Side-chain swaps in a nanobody directed at YebG

A glutamate on a helix of the target, the gammaproteobacterial damage-inducible protein YebG, takes hydrogen bonds from both the side chains and the backbone of the starting nanobody's CDR2. Around it lies a largely helical, acid-rich surface interspersed with methionines. Nothing here is measured: the structures are models, and each effect on binding is a computed judgment of the modelled interface.

Target sequence: MAVTALYFSDRDGQDMALKNPDKMLFTTKAEADARDKMLELSEEIMVFLQRRVDNLPDELAEQCALAIAEERDLFQKALKKPELLNEDAE

Starting nanobody: EVQLVESGGGLVQAGGSLRLSCAASGRDLSIFLMGWFRQAPGKERTFVARITGSSGSTYYADSVKGRFTISRDNAKNTVYLQMNSLKPEDTAIYYCAAGNFGLGLLYYQYWGQGTQVTVSS

Structure prediction before any mutation:
């Protein structure tokens, strides 16, 4: 008997994942978990920035938070080698 | 799939206090960025306070900072807004909302029905 499993982040929820399968449905649990952790991190970074940066509008805080959270592995490496953040920048 | 119900609104004199509650059902509120918003008569809905799901870190609009406190009780699946030193300008319908970054921006997917707060002079 053949069975296929699809995974989604609880933060997205089933309804949103089914409506957006390209971005929110995954064939591996690891991919869904990675997205769930990225969303969690985005939330915390947004509030972290707003508490520390005066007059930071929600829209900018959201964009910064997502940009950083989507690159969590790069930022982790950059703690010891900061030039990595901009190595391919133009 | 999430229901949010606010309570605790009412009429209070300036300088008084109220505590609003937002009870969530259907899913744990700890996976959402929870917020309070308010809408005064004839005006747009505005941000009041938010609290993150994981750490419980809080952020406030300048107009309420130092007077209002957002908190949560995960065992009761409830978010609170403690409102002290109330002013007539705080008169509004207060809404609880739950959101996250689902489509590349912060989106408040679930909203309560609102509770009226009226502050008289």
């Amino acid at each position: 008997m053949a069975v296929t499993a699809l995974y989604f982040s609880d933060r997205d929820g089933q309804d949103m994942a089914l409506k957006n399968p390209d971005k929110m449905l995954f064939t591996t649990k690891a991919e869904a978990d990675a997205r769930d952790k990225m969303l969690e991190l985005s939330e915390e970074i947004m509030v972290f920035l707003q508490r520390r940066v005066d007059n930071l509008p929600d829209e900018l805080a959201e964009q910064c938070a997502l940009a950083i959270a989507e690159e969590r592995d790069l930022f982790q490496k950059a703690l010891k080698k900061p030039e990595l953040l901009n190595e391919d920048a133009e | 799939e999430v229901q949010l119900v606010e309570s605790g609104g009412g009429l209070v004199q300036a300088g008084g206090s109220l505590r609003l509650s937002c009870a969530a059902s259907g899913r744990d509120l700890s996976i959402f960025l929870m917020g309070w918003f308010r809408q005064a008569p004839g005006k747009e809905r505005t941000f009041v306070a938010r609290i993150t799901g994981s750490s419980g870190s809080t952020y406030y609009a300048d107009s309420v900072k130092g007077r209002f406190t957002i908190s949560r009780d995960n065992a009761k699946n409830t978010v609170y807004l403690q409102m002290n030193s109330l002013k007539p300008e705080d008169t509004a319908i207060y809404y609880c909302a739950a959101g996250n970054f689902g489509l590349g921006l912060l989106y408040y997917q679930y909203w309560g029905q609102g509770t009226q707060v009226t502050v008289s002079s």

Numbering is sequential along each chain and follows no antibody scheme. The glutamate is target E44. Nearby, binder F101 in CDR3 rests on target S42, E43, M46, E62 and L66, while CDR1 meets the target loop at D10 and R11. All swaps are in the binder, and each step is made on, and compared with, the best design so far.

Step 1 is Y59F+G99A+L103A+Y107L. In CDR2, Y59 lies against target Q50 and R51; in CDR3, L103 covers target M16 and M24, while G99 and Y107 have no stable contact. The combination is predicted to be beneficial and is carried forward. F59 keeps the tyrosine's partners, A103 only grazes the methionines, and A99 makes no lasting contact. L107 now rests on target M46, D58 and E62. A leucine suits the methionine and the carbon stems of these acids, so it may drive the gain, although the swaps are not separated here.

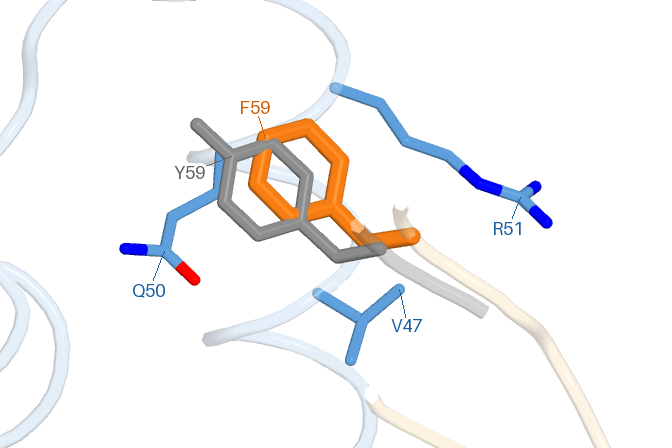
Y59F beside target V47, Q50 and R51, with the old side chain in gray, the new one in orange and target residues in blue. Here and below, any dashes link polar atoms that lie close in one sampled model; some don't hold up in repeat predictions, and the text doesn't count them.

Step 2 is I31G+F59Y+N100V+Q109E. I31 contacts target D10 and R11, F59 lies on target Q50 and R51, N100 hydrogen-bonds to the target D12 backbone, and Q109 brushes target M16. Predicted binding is much weaker. G31 retains only a backbone bond to R11, V100 forfeits the bond to D12, and binder F101 slips off target S42 and M46. Y59 and E109 keep their predecessors' contacts, so the losses at 31 and 100 are the likelier causes.

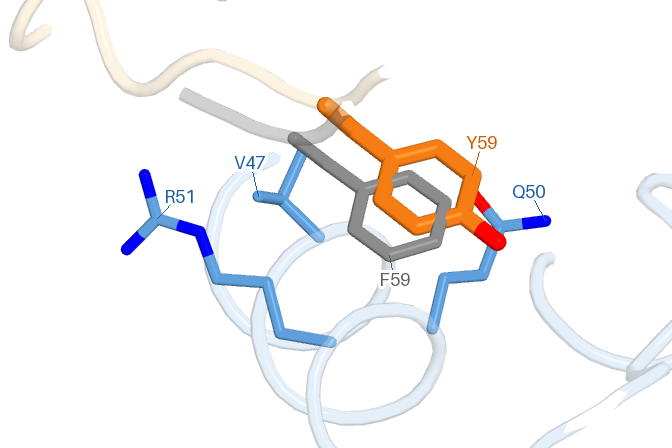
F59Y with target V47, Q50 and R51.

Step 3, R27Y+S55G, replaces an arginine bonded to the target D10 backbone and a serine that bonds to target E44 through both side chain and backbone. The pair is computed to be unfavorable. Y27 finds no stable partner, and G55 keeps just the backbone bond. Arginine's long, positive side chain plausibly suits this acidic loop better than tyrosine, but either swap could contribute.

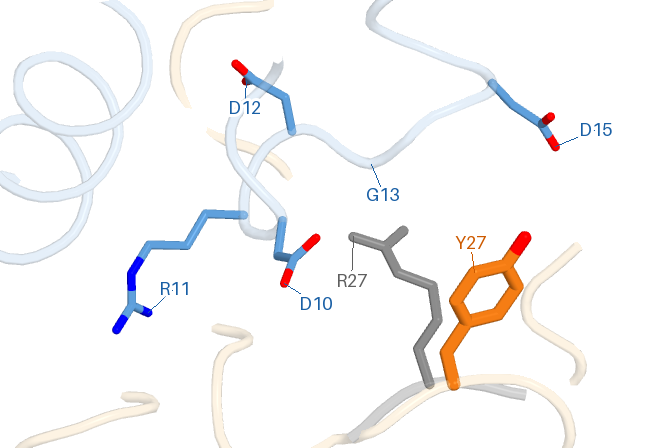
R27Y with the target stretch D10, R11, D12, G13 and D15.

Step 4 tests L33F+L107Y, where L33 leans on target E43 and L107 on target M46, D58 and E62. The change is expected to reduce affinity. F33 spreads over E43, M46 and V47 of the target, but binder R50 loses its contact with V47 and Y107 disengages. Tyrosine also failed to engage from 107 in the starting design, which suggests that leucine fits this spot better.

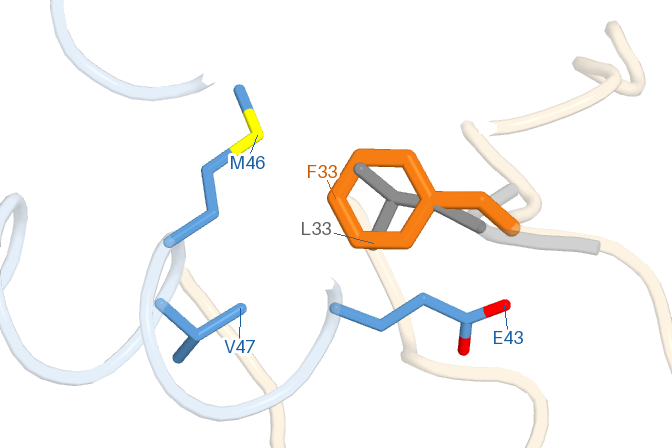
L33F with target E43, M46 and V47.

Step 5 is L33I+R50F+T58Y+L107M. Besides the two leucines just described, it alters R50, which touches target V47 and forms a salt bridge with target D58, and T58, whose backbone bonds to target R51. It is predicted to be strongly deleterious. I33 and Y58 preserve the old contacts. F50 lies on target M46, V47 and Q50 but cannot pair with D58, M107 has no lasting contact, and CDR1 loosens from the target loop. The added hydrophobic contact probably fails to repay these losses.

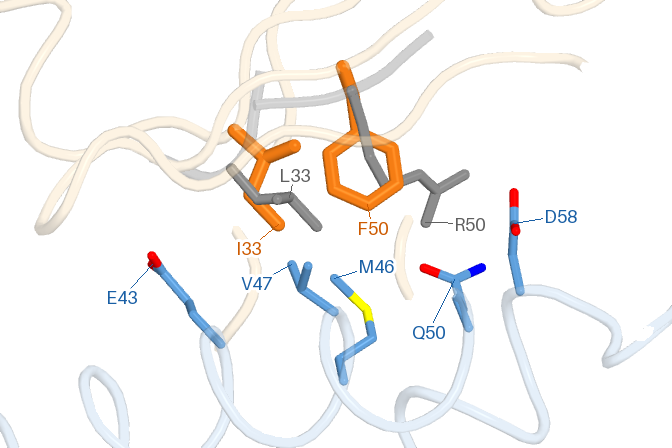
R50F and L33I with target E43, M46, V47, Q50 and D58.

In step 6, A103L+Q109A, the outgoing alanine grazes target M16 and M24 and the glutamine grazes M16. The effect is predicted to be neutral, and the pair is not kept. L103 covers both methionines again, while A109 loses touch with the target. Either this patch contributes little or the swaps offset each other.

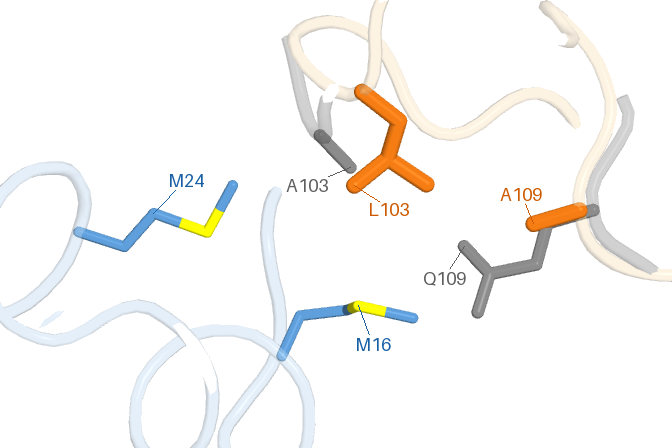
A103L and Q109A with target M16 and M24.

Step 7 is G53R+S57N+F101L+L107Q. The G53 backbone bonds to target E43, S57 bonds to target E44, and F101 and L107 both press on the target surface around M46 and E62. The set is predicted to impair binding severely. The model cannot place this binder reliably, so no new contacts can be read. Shrinking the phenylalanine, making 107 polar and crowding a glycine position are all plausible causes, and none is isolated.

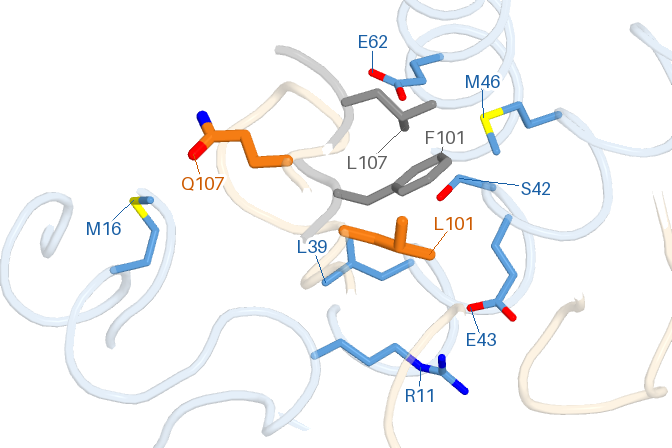
F101L and L107Q with target R11, M16, L39, S42, E43, M46 and E62.

Step 8, L33K+Y108R, changes the leucine on target E43 and a tyrosine with no stable contact. It is computed to be highly unfavorable. K33 forms a salt bridge with target E62, but binder F101 loses its contact with that glutamate, and R108 finds no partner. The lysine may compete with F101, so an acidic surface need not reward added positive charge.

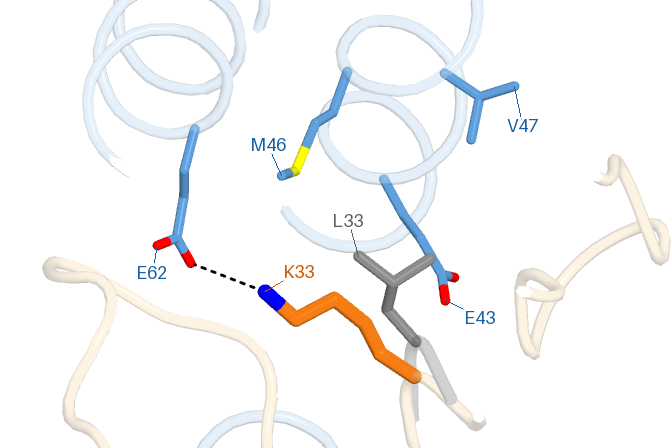
L33K with target E43, M46, V47 and E62.

Step 9 is I31L+S55A. I31 lies on target D10 and R11, with a backbone bond to the latter, and S55 bonds to target E44 through hydroxyl and backbone. The pair is expected to enhance affinity and joins the best design so far. L31 touches only D10, and A55 keeps only the backbone bond. These diminished contacts do not explain the gain, but the hydroxyl at 55 appears dispensable.

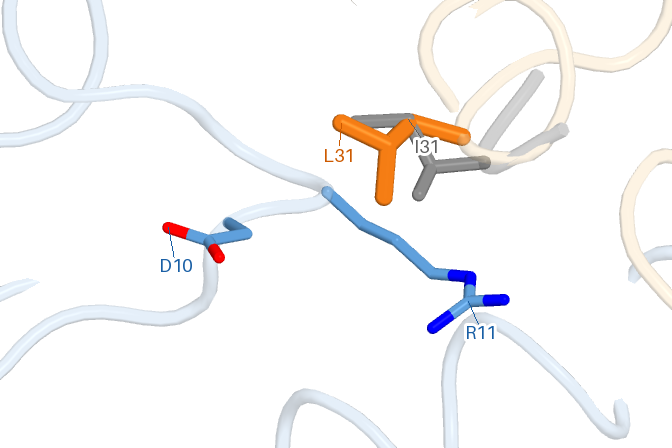
I31L with target D10 and R11.

Step 10 makes F59Y alone, at the ring resting on target Q50 and R51. Predicted binding is about the same, and F59 stays. Tyrosine makes the same contacts, which implies that the hydroxyl matters little and that this swap was not the main factor in steps 1 or 2.

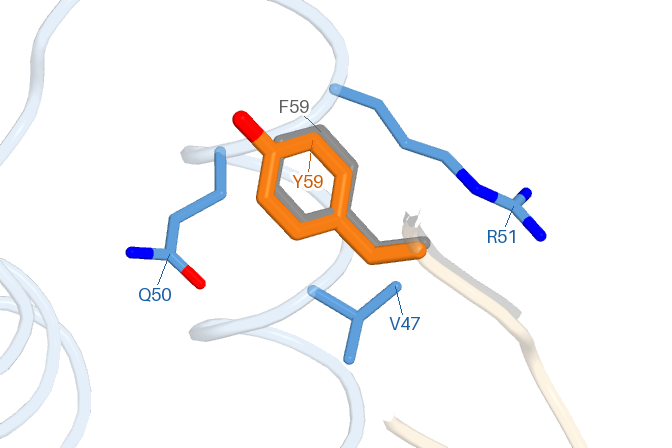
F59Y against target V47, Q50 and R51.

Step 11, L31N, replaces the leucine lying on target D10. This single swap is predicted to be strongly deleterious. N31 moves to target R11, touching it and forming a backbone bond, while binder R27 loses its bond to D10. New contacts from binder S54 to target E43 and E44 do not compensate. A sizeable hydrophobic residue at 31 probably seats CDR1 on the loop, consistent with the glycine result in step 2.

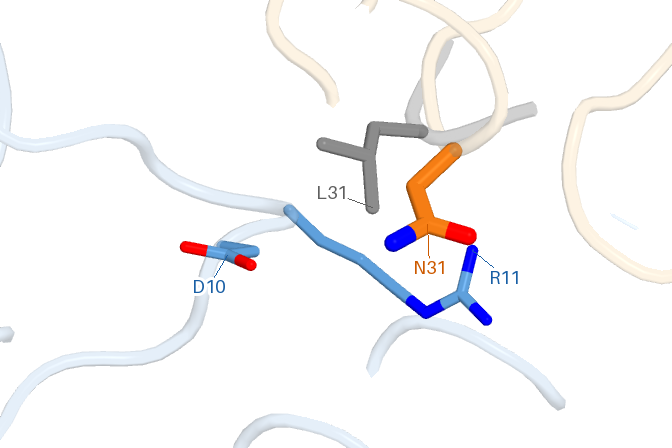
L31N with target D10 and R11.

Step 12 is T58S, at a residue that bonds to target R51 through its backbone. The computed effect is neutral, and threonine is retained. S58 keeps that bond, and binder L33 and S54 add bonds to target E43. Serine, threonine and tyrosine all support the R51 bond, as expected of a main-chain interaction.

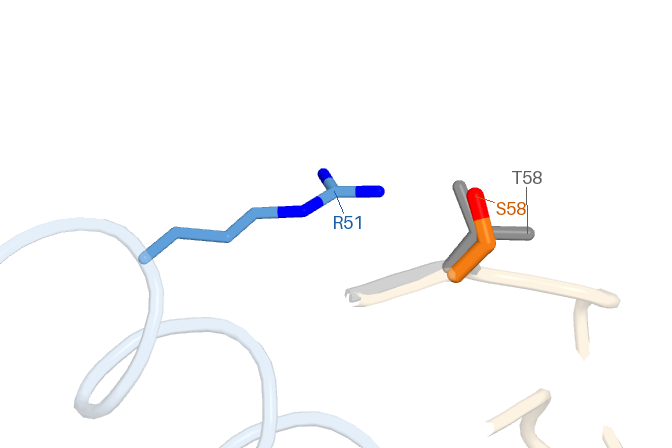
T58S with target R51.

Step 13 makes A103L alone, where alanine just reaches target M16 and M24. Affinity is expected to be essentially unchanged, so A103 remains. Leucine again covers both methionines, suggesting that extra hydrophobic bulk on this patch earns little.

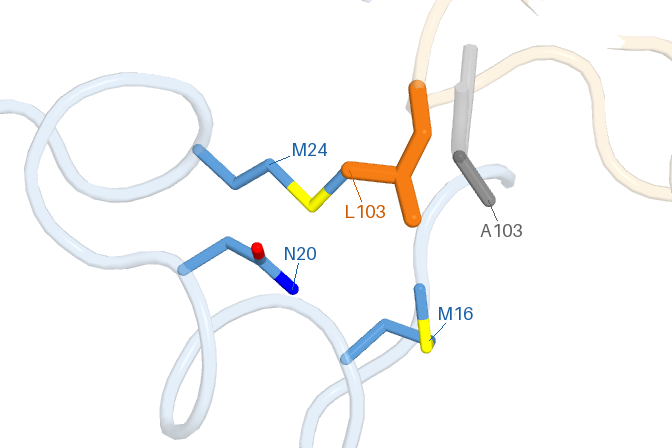
A103L with target M16, N20 and M24.

Step 14, L106A, shortens a leucine that lies on target M46, D58 and E62 and bonds to E62 through its backbone. It is predicted to improve binding and is carried forward. A106 has no stable contact, but binder R27 gains a bond to the target R11 backbone and binder L31 gains contact with R11. Binder L107 covers the same target residues that L106 did, so trimming one leucine may relieve crowding and let CDR1 settle.

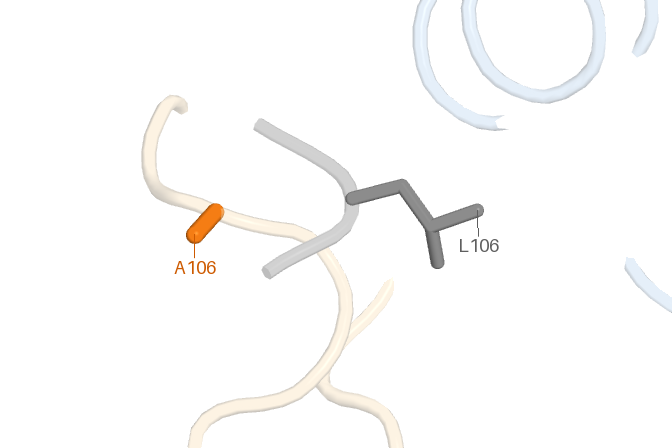
L106A, with the old binder laid onto the new pose and no target residue near enough to draw.

Step 15 is R27Y+S54Q+G56R+S57N. R27 bonds to the backbone of target D10 and R11, S54 touches target E40, S54 and S57 bond to target E44, and G56 skims E44. Predicted binding is far weaker. Y27 and R56 have no lasting contacts, and Q54 only brushes R11 and E40. N57 still bonds to E44, but binder A55 no longer does. Losing the R27 bonds, as in step 3, and putting bulkier residues in the CDR2 turn probably both contribute.

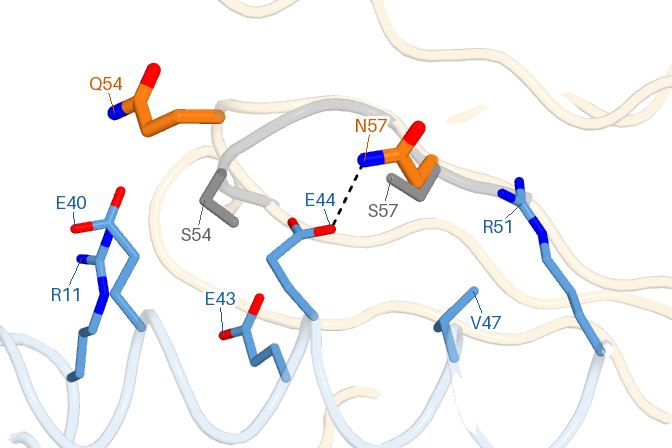
S54Q and S57N with target R11, E40, E43, E44, V47 and R51.

Step 16 is S30R+S54D+Y108I+Y110F. S54 engages target E40 and E44, while S30, Y108 and Y110 lightly touch target R11, D58 and M16, respectively. The set is expected to reduce affinity sharply. R30 gains a backbone bond to R11, I108 settles on M16, and F110 disengages. D54 puts negative charge beside E40, and neither it nor binder A55 bonds to E44. Repulsion is a likely cause, though it is not tested alone.

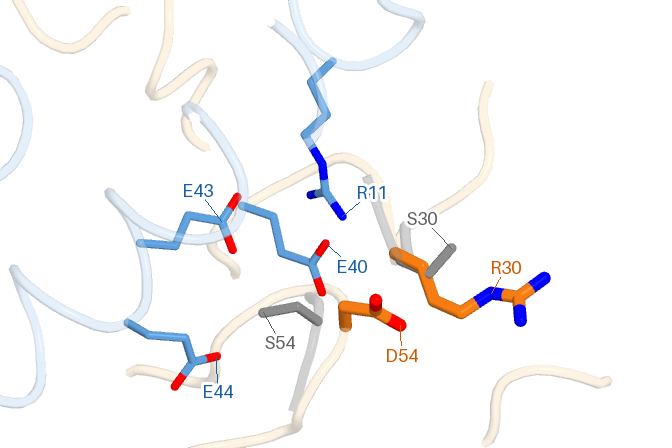
S54D and S30R with target R11, E40, E43 and E44.

Step 17, G56D, replaces the glycine that skims target E44. It is predicted to be neutral and is not adopted. D56 makes no stable contact, and binder G102 gains a backbone bond to target K23. This acid is probably tolerated because it stays clear of the target's glutamates.

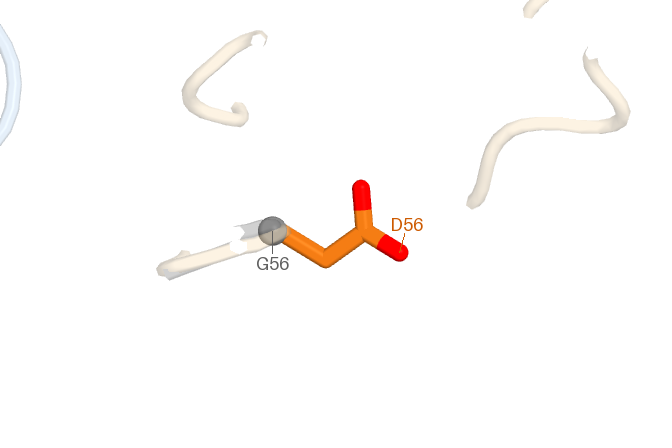
G56D, with no target residue close enough to draw.

The best design overall comes from step 14 and carries I31L+S55A+Y59F+G99A+L103A+L106A+Y107L. Its interface is modelled with confidence, and its predicted binding is much stronger than that of the start.

Final nanobody: EVQLVESGGGLVQAGGSLRLSCAASGRDLSLFLMGWFRQAPGKERTFVARITGSAGSTFYADSVKGRFTISRDNAKNTVYLQMNSLKPEDTAIYYCAAANFGAGLALYQYWGQGTQVTVSS

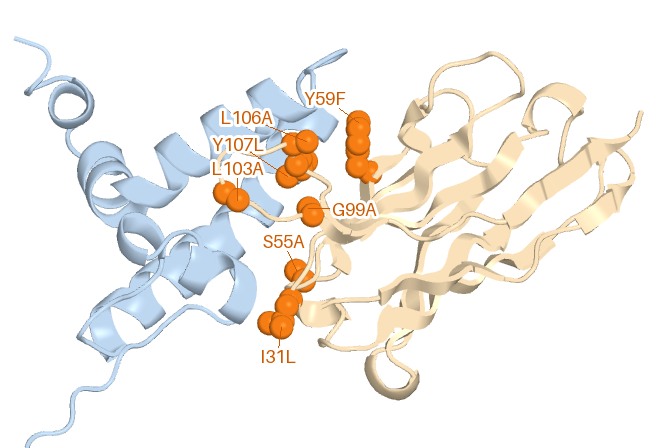
The final complex, with the target in pale blue, the binder in pale orange and side chains that differ from the start as orange spheres.

For this target, the predictions favor a compact CDR2 in which T52, S54, S57 and the A55 backbone donate hydrogen bonds to target E44. They favor F101 and L107 on the surface around target M46 and E62, with a small residue at 106, and R50 paired with target D58. At the target's D10 and R11 loop, they favor arginine at 27 and a hydrophobic residue such as leucine at 31. Of these preferences, only those at 31 and 106 rest on single swaps; the others are inferred from contacts and combined changes. Either aromatic residue tried at 59 serves, and the swaps made alone at 56, 58 and 103 matter little. The predictions argue against asparagine at 31 and, less directly, against an acid or larger side chain at 54, lysine or phenylalanine at 33, and replacing R27, R50, F101 or L107.